Substitutions in a minibinder against Yersinia hydroxymyristoyl-ACP dehydratase

The target is hydroxymyristoyl-ACP dehydratase from Yersinia, an enzyme of fatty acid synthesis. The site is an exposed beta strand, together with nearby loops and the start of a helix.

Target sequence: MKTVELSRQQSERHQMEVSLYLDPKLSWFTGHFDIQPLLPGVAQIEWVMGYAADIAGADWQFSGIDKVKFQLPLLPGNQVLLRLDWNESRGLLSFSYTLNEGVTAHTASSGVIKLCR

Starting binder, 67 residues: QYLTIELQRDAKTDPVKVRISGSEELKEEFKRRLQDPKNEGAAEKYFKQQFGVNVSLEQALEGIYAN

Every structure and change in binding described here is computed, and none is measured.

The binder's first strand pairs with the target's, with backbone hydrogen bonds from I5 to target F70 and from L7 to target V68. Binder E6 forms salt bridges with target K67 and K69. On the binder's second helix, Q50 bonds to the backbone of target G41 and V42, while F51 rests against G41 and F70. Each design below modifies the running best, initially this sequence, and all substitutions are in the binder.

Looking at I5F, E6Q and R33H, the predicted binding verdict is strongly unfavorable. The binder can no longer be placed reliably, so its new contacts are unknown. E6Q removes the charge that pairs with the target lysines, a plausible cause, though the bulkier strand residue at 5 or the helix change at 33 could contribute.

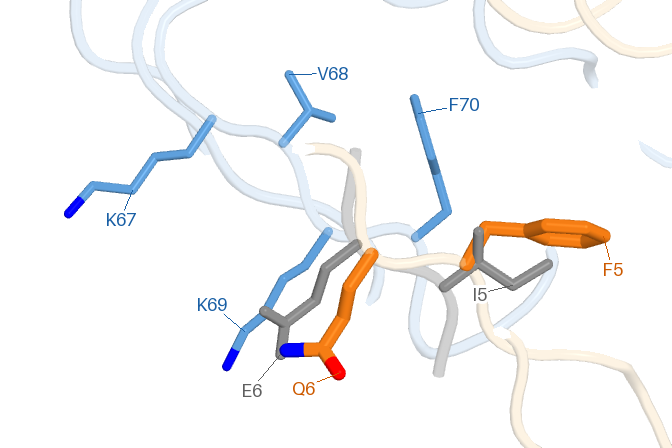
E6Q and I5F near target K67 to F70, with old side chains gray, new ones orange and target residues blue. Dashes in these pictures mark polar contacts in a single prediction; the text goes by what most predictions agree on, which may be fewer bonds.

If I5R, E6Q and N39H are introduced, binding is predicted to weaken greatly, again with no dependable placement. Loop residue N39 has no stable contact to lose, which points to the strand: it gives up an acid and gains a positive charge near target K67 and K69.

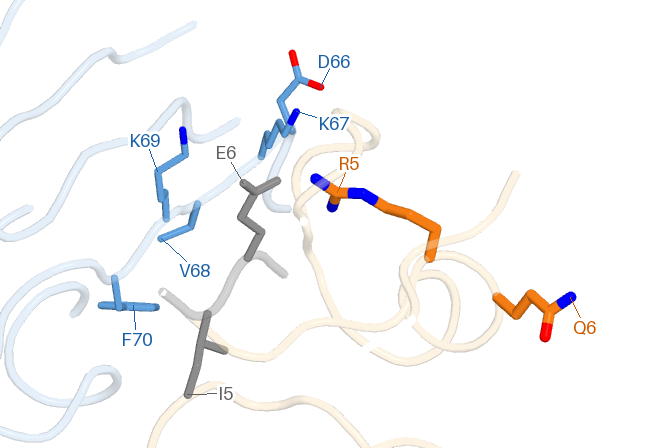
E6Q and I5R, laid onto the earlier design's pose, with target D66 to F70.

Q49L with F51M is expected to lower affinity sharply. Both sit in the second helix, where Q49 grazes target F33, P40 and V42. Flexible methionine may replace the ring against target F70 poorly, but the complex is too uncertain to tell.

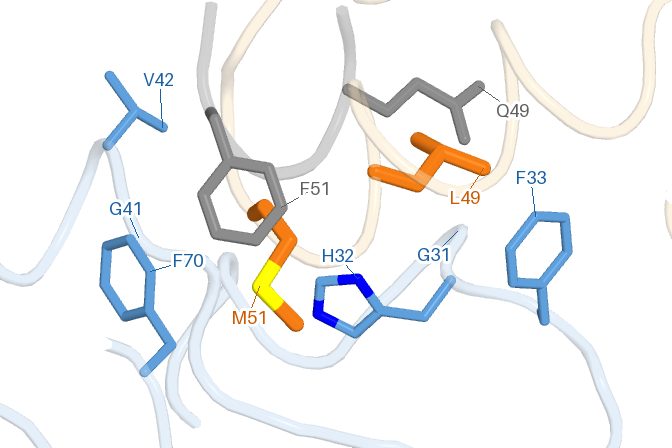
F51M and Q49L with target F33, G41, V42 and F70.

For E6F, D10E and Q49K, the computed verdict is strongly unfavorable, and no clear binding mode emerges. The acid facing the target lysines is gone again. The other substitutions may disturb the hydrogen bond from D10 to target K114 or the helix contact.

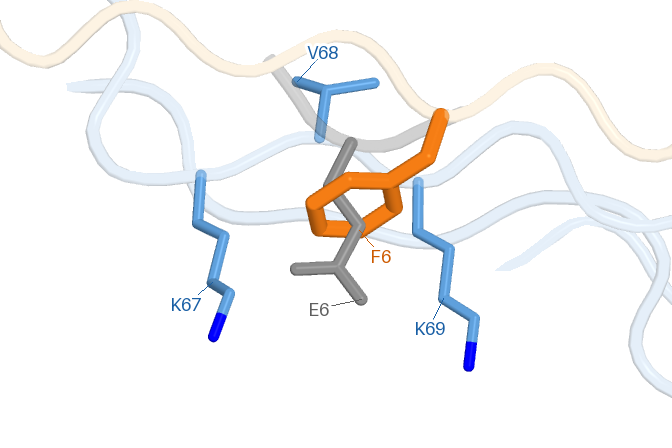
E6F with target K67, V68 and K69.

If T4V, R9Y and Q50F go in, predicted binding stays about the same. V4 keeps threonine's contacts with target K69 and Q71. Y9 lies against target F62 and I65 and bonds to the I65 backbone, F50 reaches target F33, and binder A11 bonds to target S63. The added contacts bring no clear gain, and the start remains the running best.

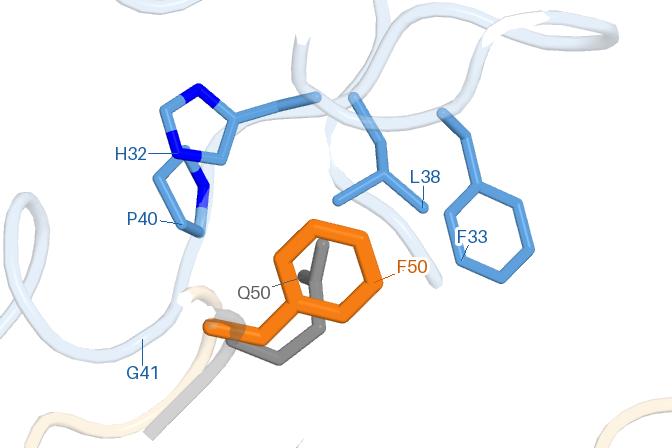
Q50F with target F33, L38, P40 and G41.

L3Q, E6T and R9K are expected to reduce affinity greatly, and leave the binder's position unresolved. L3 and R9 only skim the target beforehand, so the likelier cause is that short, neutral threonine cannot make the E6 salt bridges.

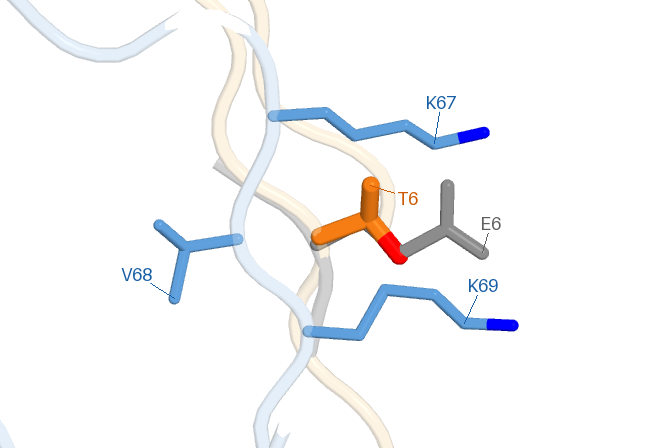
E6T with target K67, V68 and K69.

Looking at L3V, K12L and R33F, the predicted verdict is favorable. Loop residue K12 hardly reaches target S63, whereas L12 settles against F62 and S63, a sensible place for a nonpolar side chain. V3 stays marginal and F33 has no stable contact, so L12 is the likeliest contributor, though it is not isolated. Binder L7 and Q8 gain hydrogen bonds to target K67 and D66, respectively, while E6 loses its K69 salt bridge. This becomes the running best.

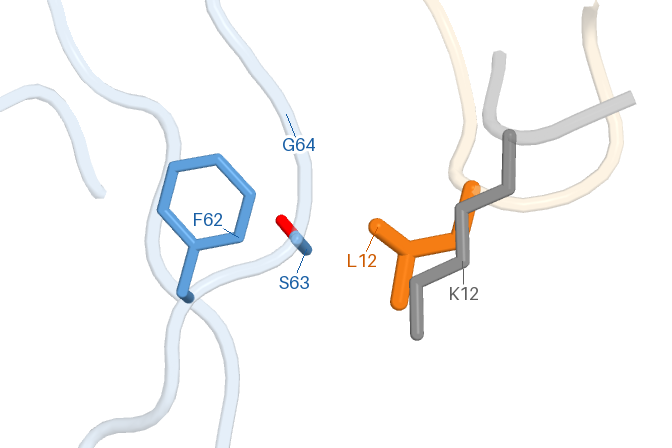
K12L with target F62, S63 and G64.

If I5A, E6Y and L12F are introduced, modelled binding weakens greatly and no trustworthy complex results. Alanine favors strands less than isoleucine, tyrosine removes the charge beside the target lysines, and phenylalanine enlarges the residue against target F62. Any of these could matter.

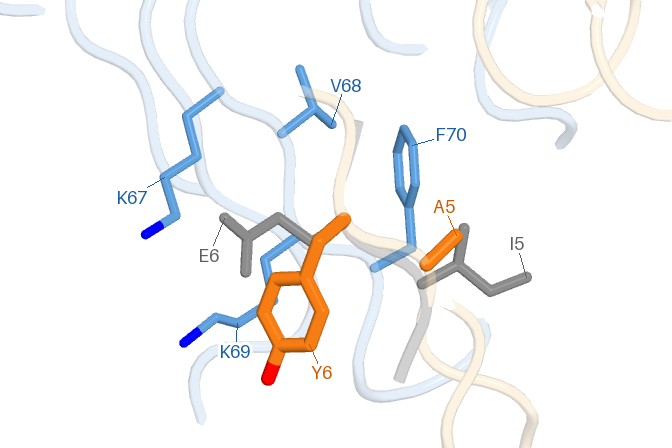
E6Y and I5A with target K67 to F70.

V3I, L12R and Q49F are expected to lower affinity sharply, with the new contacts unresolved. V3 is peripheral, but arginine puts a charge at the nonpolar contact with target F62, and a ring at 49 may not fit where glutamine meets target F33.

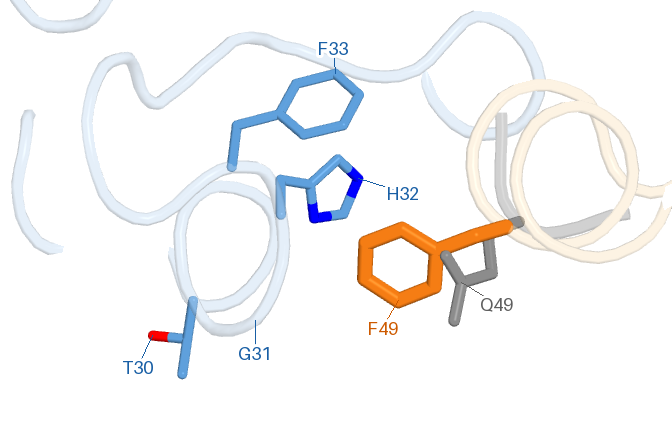
Q49F with target T30 to F33.

For Q8R and Q9Q's neighbor position, the pair of substitutions is Q8R and R9Q, and the computed verdict is favorable. Position 8 trades its hydrogen bond with target D66 for contact with K67, despite their like charges, and Q9 keeps the backbone bond to target I65. The L7 bond to K67 and a salt bridge from D10 to target K114 disappear. The contacts do not explain the gain, but both substitutions are carried forward.

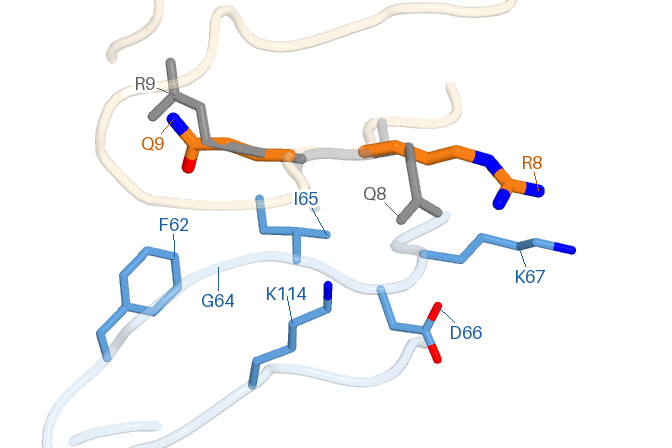
Q8R and R9Q with target I65, D66, K67 and K114.

If L7F and L12F go in, binding is predicted to weaken greatly. F7 keeps its backbone bond to target V68 and adds contact with F70, while F12 loses leucine's packing against target F62 and S63. Binder Q49 also loses a hydrogen bond to target H32. The rings may be too bulky where leucine fits.

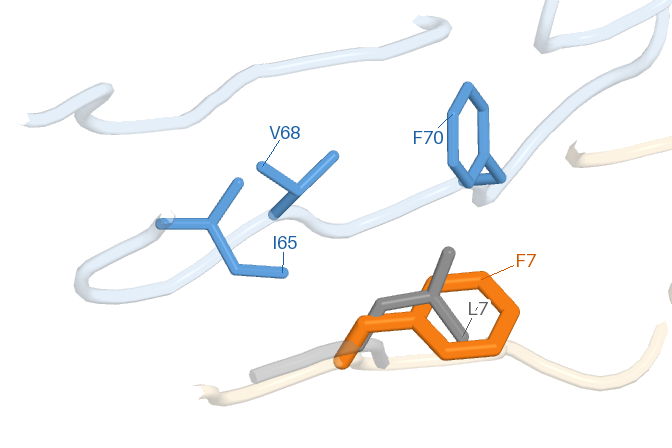
L7F with target I65, V68 and F70.

K38N with E40P is expected to leave affinity essentially intact. Neither loop position has a stable target contact before or after, which fits the result. The running best is unchanged.

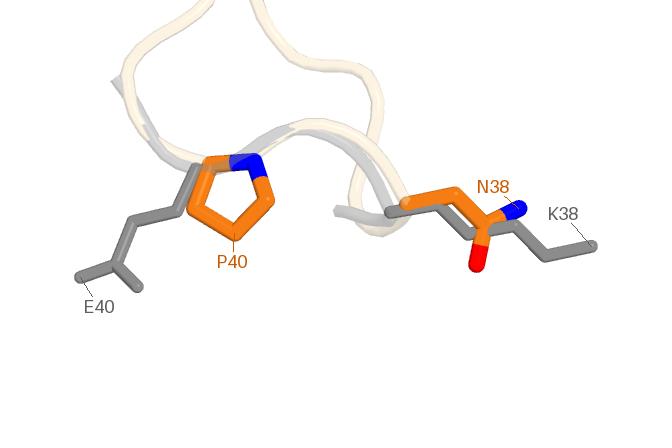
K38N and E40P, with no target residue close enough to draw.

Looking at Y2F, L7Y and R8N, the predicted verdict is strongly unfavorable. F2 still meets target P73, and Y7 spreads across I65, V68 and F70, but the short N8 largely loses contact with K67. As with L7F, the bond from Q49 to target H32 goes, suggesting that a ring at 7 shifts how the binder sits.

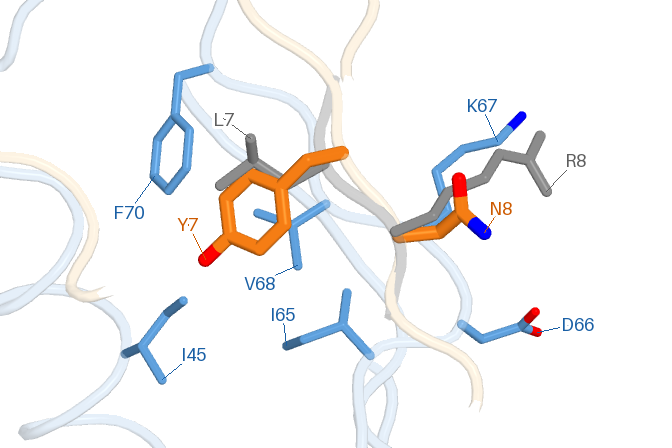
L7Y and R8N with target I65 to V68 and F70.

If V3L, A11P and F51Y are introduced, predicted binding improves. Local contacts hardly change: L3 and P11 remain peripheral, and Y51 keeps a ring against target G41 and F70. Elsewhere, R8 gains a salt bridge with target D66, L7 regains its K67 backbone bond, and Y2 returns to target L72, although some contacts from D10, Q49 and Q50 are lost. Proline may stiffen the loop after the strand, but the credit cannot be divided. All three join the running best.

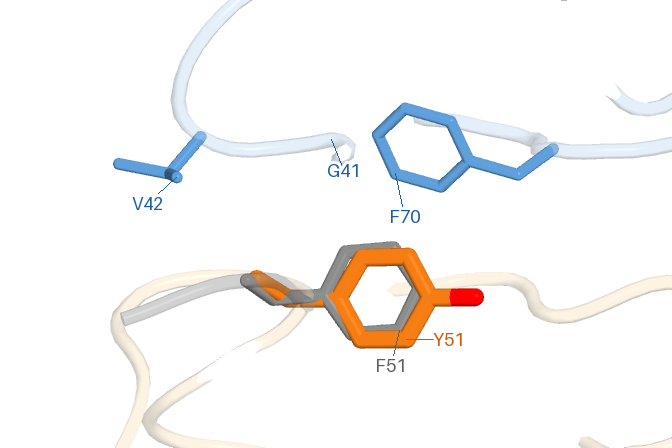
F51Y with target G41, V42 and F70.

T4I, R8K and Q9Y are expected to lower affinity greatly. I4 adds contact with target K69 and Y9 with I65, but K8 loses the D66 salt bridge despite keeping its charge. The L7 bond to K67 and the L12 contact with F62 also go. Arginine's longer reach and broad guanidinium group may matter here.

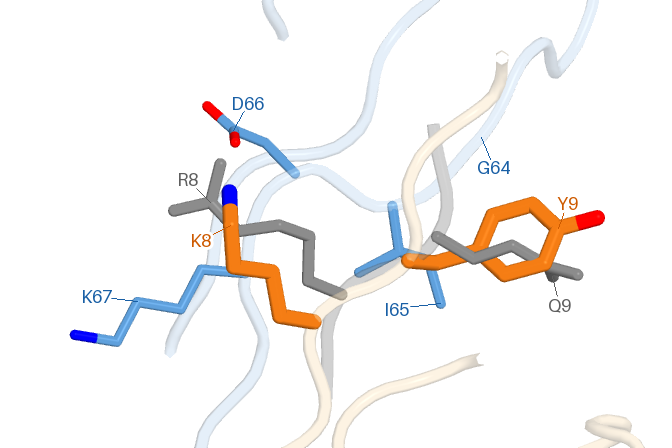
R8K and Q9Y with target G64 to K67.

For I5T, E6S and Q9M, the computed verdict is strongly unfavorable, with no reliable placement. I5 and Q9 bond through their backbones, which the replacements could in principle still do. Serine, however, lacks the length and charge of E6 beside target K67 and K69.

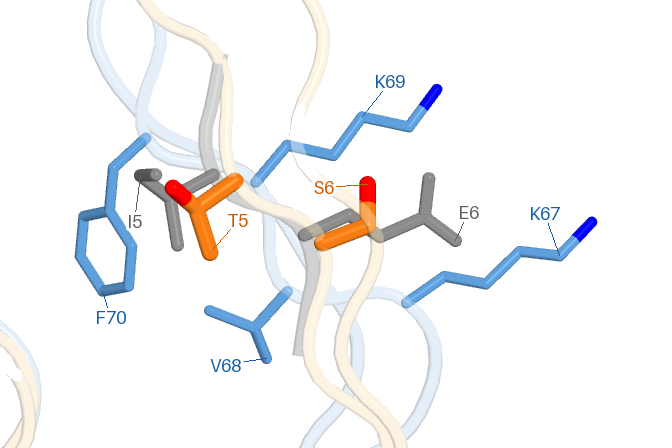
I5T and E6S, laid onto the earlier design's pose, with target K67 to F70.

If T4I, R8Q and Y51F go in, binding is predicted to weaken, though less severely. I4 again adds contact with target K69, and F51 keeps tyrosine's contacts. Q8 replaces the D66 salt bridge with a hydrogen bond to that residue's backbone, and E6 and L7 lose contacts with target K67. A looser middle of the strand is a plausible explanation.

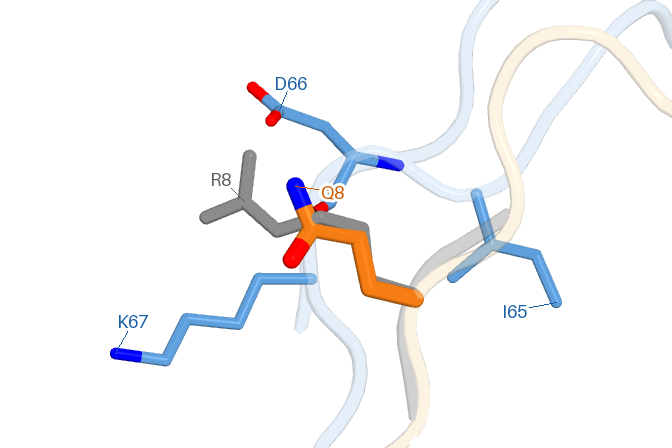
R8Q with target I65, D66 and K67.

The best design overall is the one produced by V3L, A11P and F51Y. It differs from the start by Q8R, R9Q, A11P, K12L, R33F and F51Y, has a confidently modelled interface, and is predicted to bind far better.

Final sequence: QYLTIELRQDPLTDPVKVRISGSEELKEEFKRFLQDPKNEGAAEKYFKQQYGVNVSLEQALEGIYAN

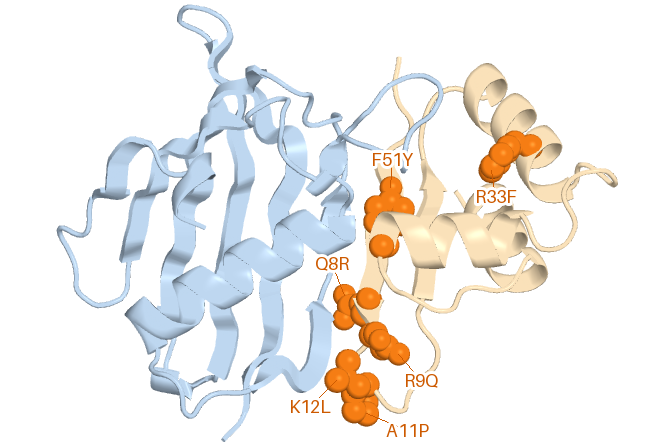
The final complex, with the target pale blue, the binder pale orange and side chains that differ from the start as orange spheres.

The predictions favor a binder strand whose positions 5, 7 and 9 pair with the target backbone from I65 to F70. They favor isoleucine at 5, glutamate at 6 beside target K67 and K69, leucine at 7, and arginine at 8 reaching target D66, with glutamine at 9. Around the strand, they favor Y2 against target L72 and P73, leucine at 12 against F62, and a helix that offers the backbone of 50 to G41 and V42 and an aromatic ring at 51 to F70.

The predictions argue against replacing E6, Q49, L12 or R8, and against a ring at 7. Every design that does so fares worse, although each also carries other substitutions. Extra contact from larger side chains is not enough by itself to improve predicted binding.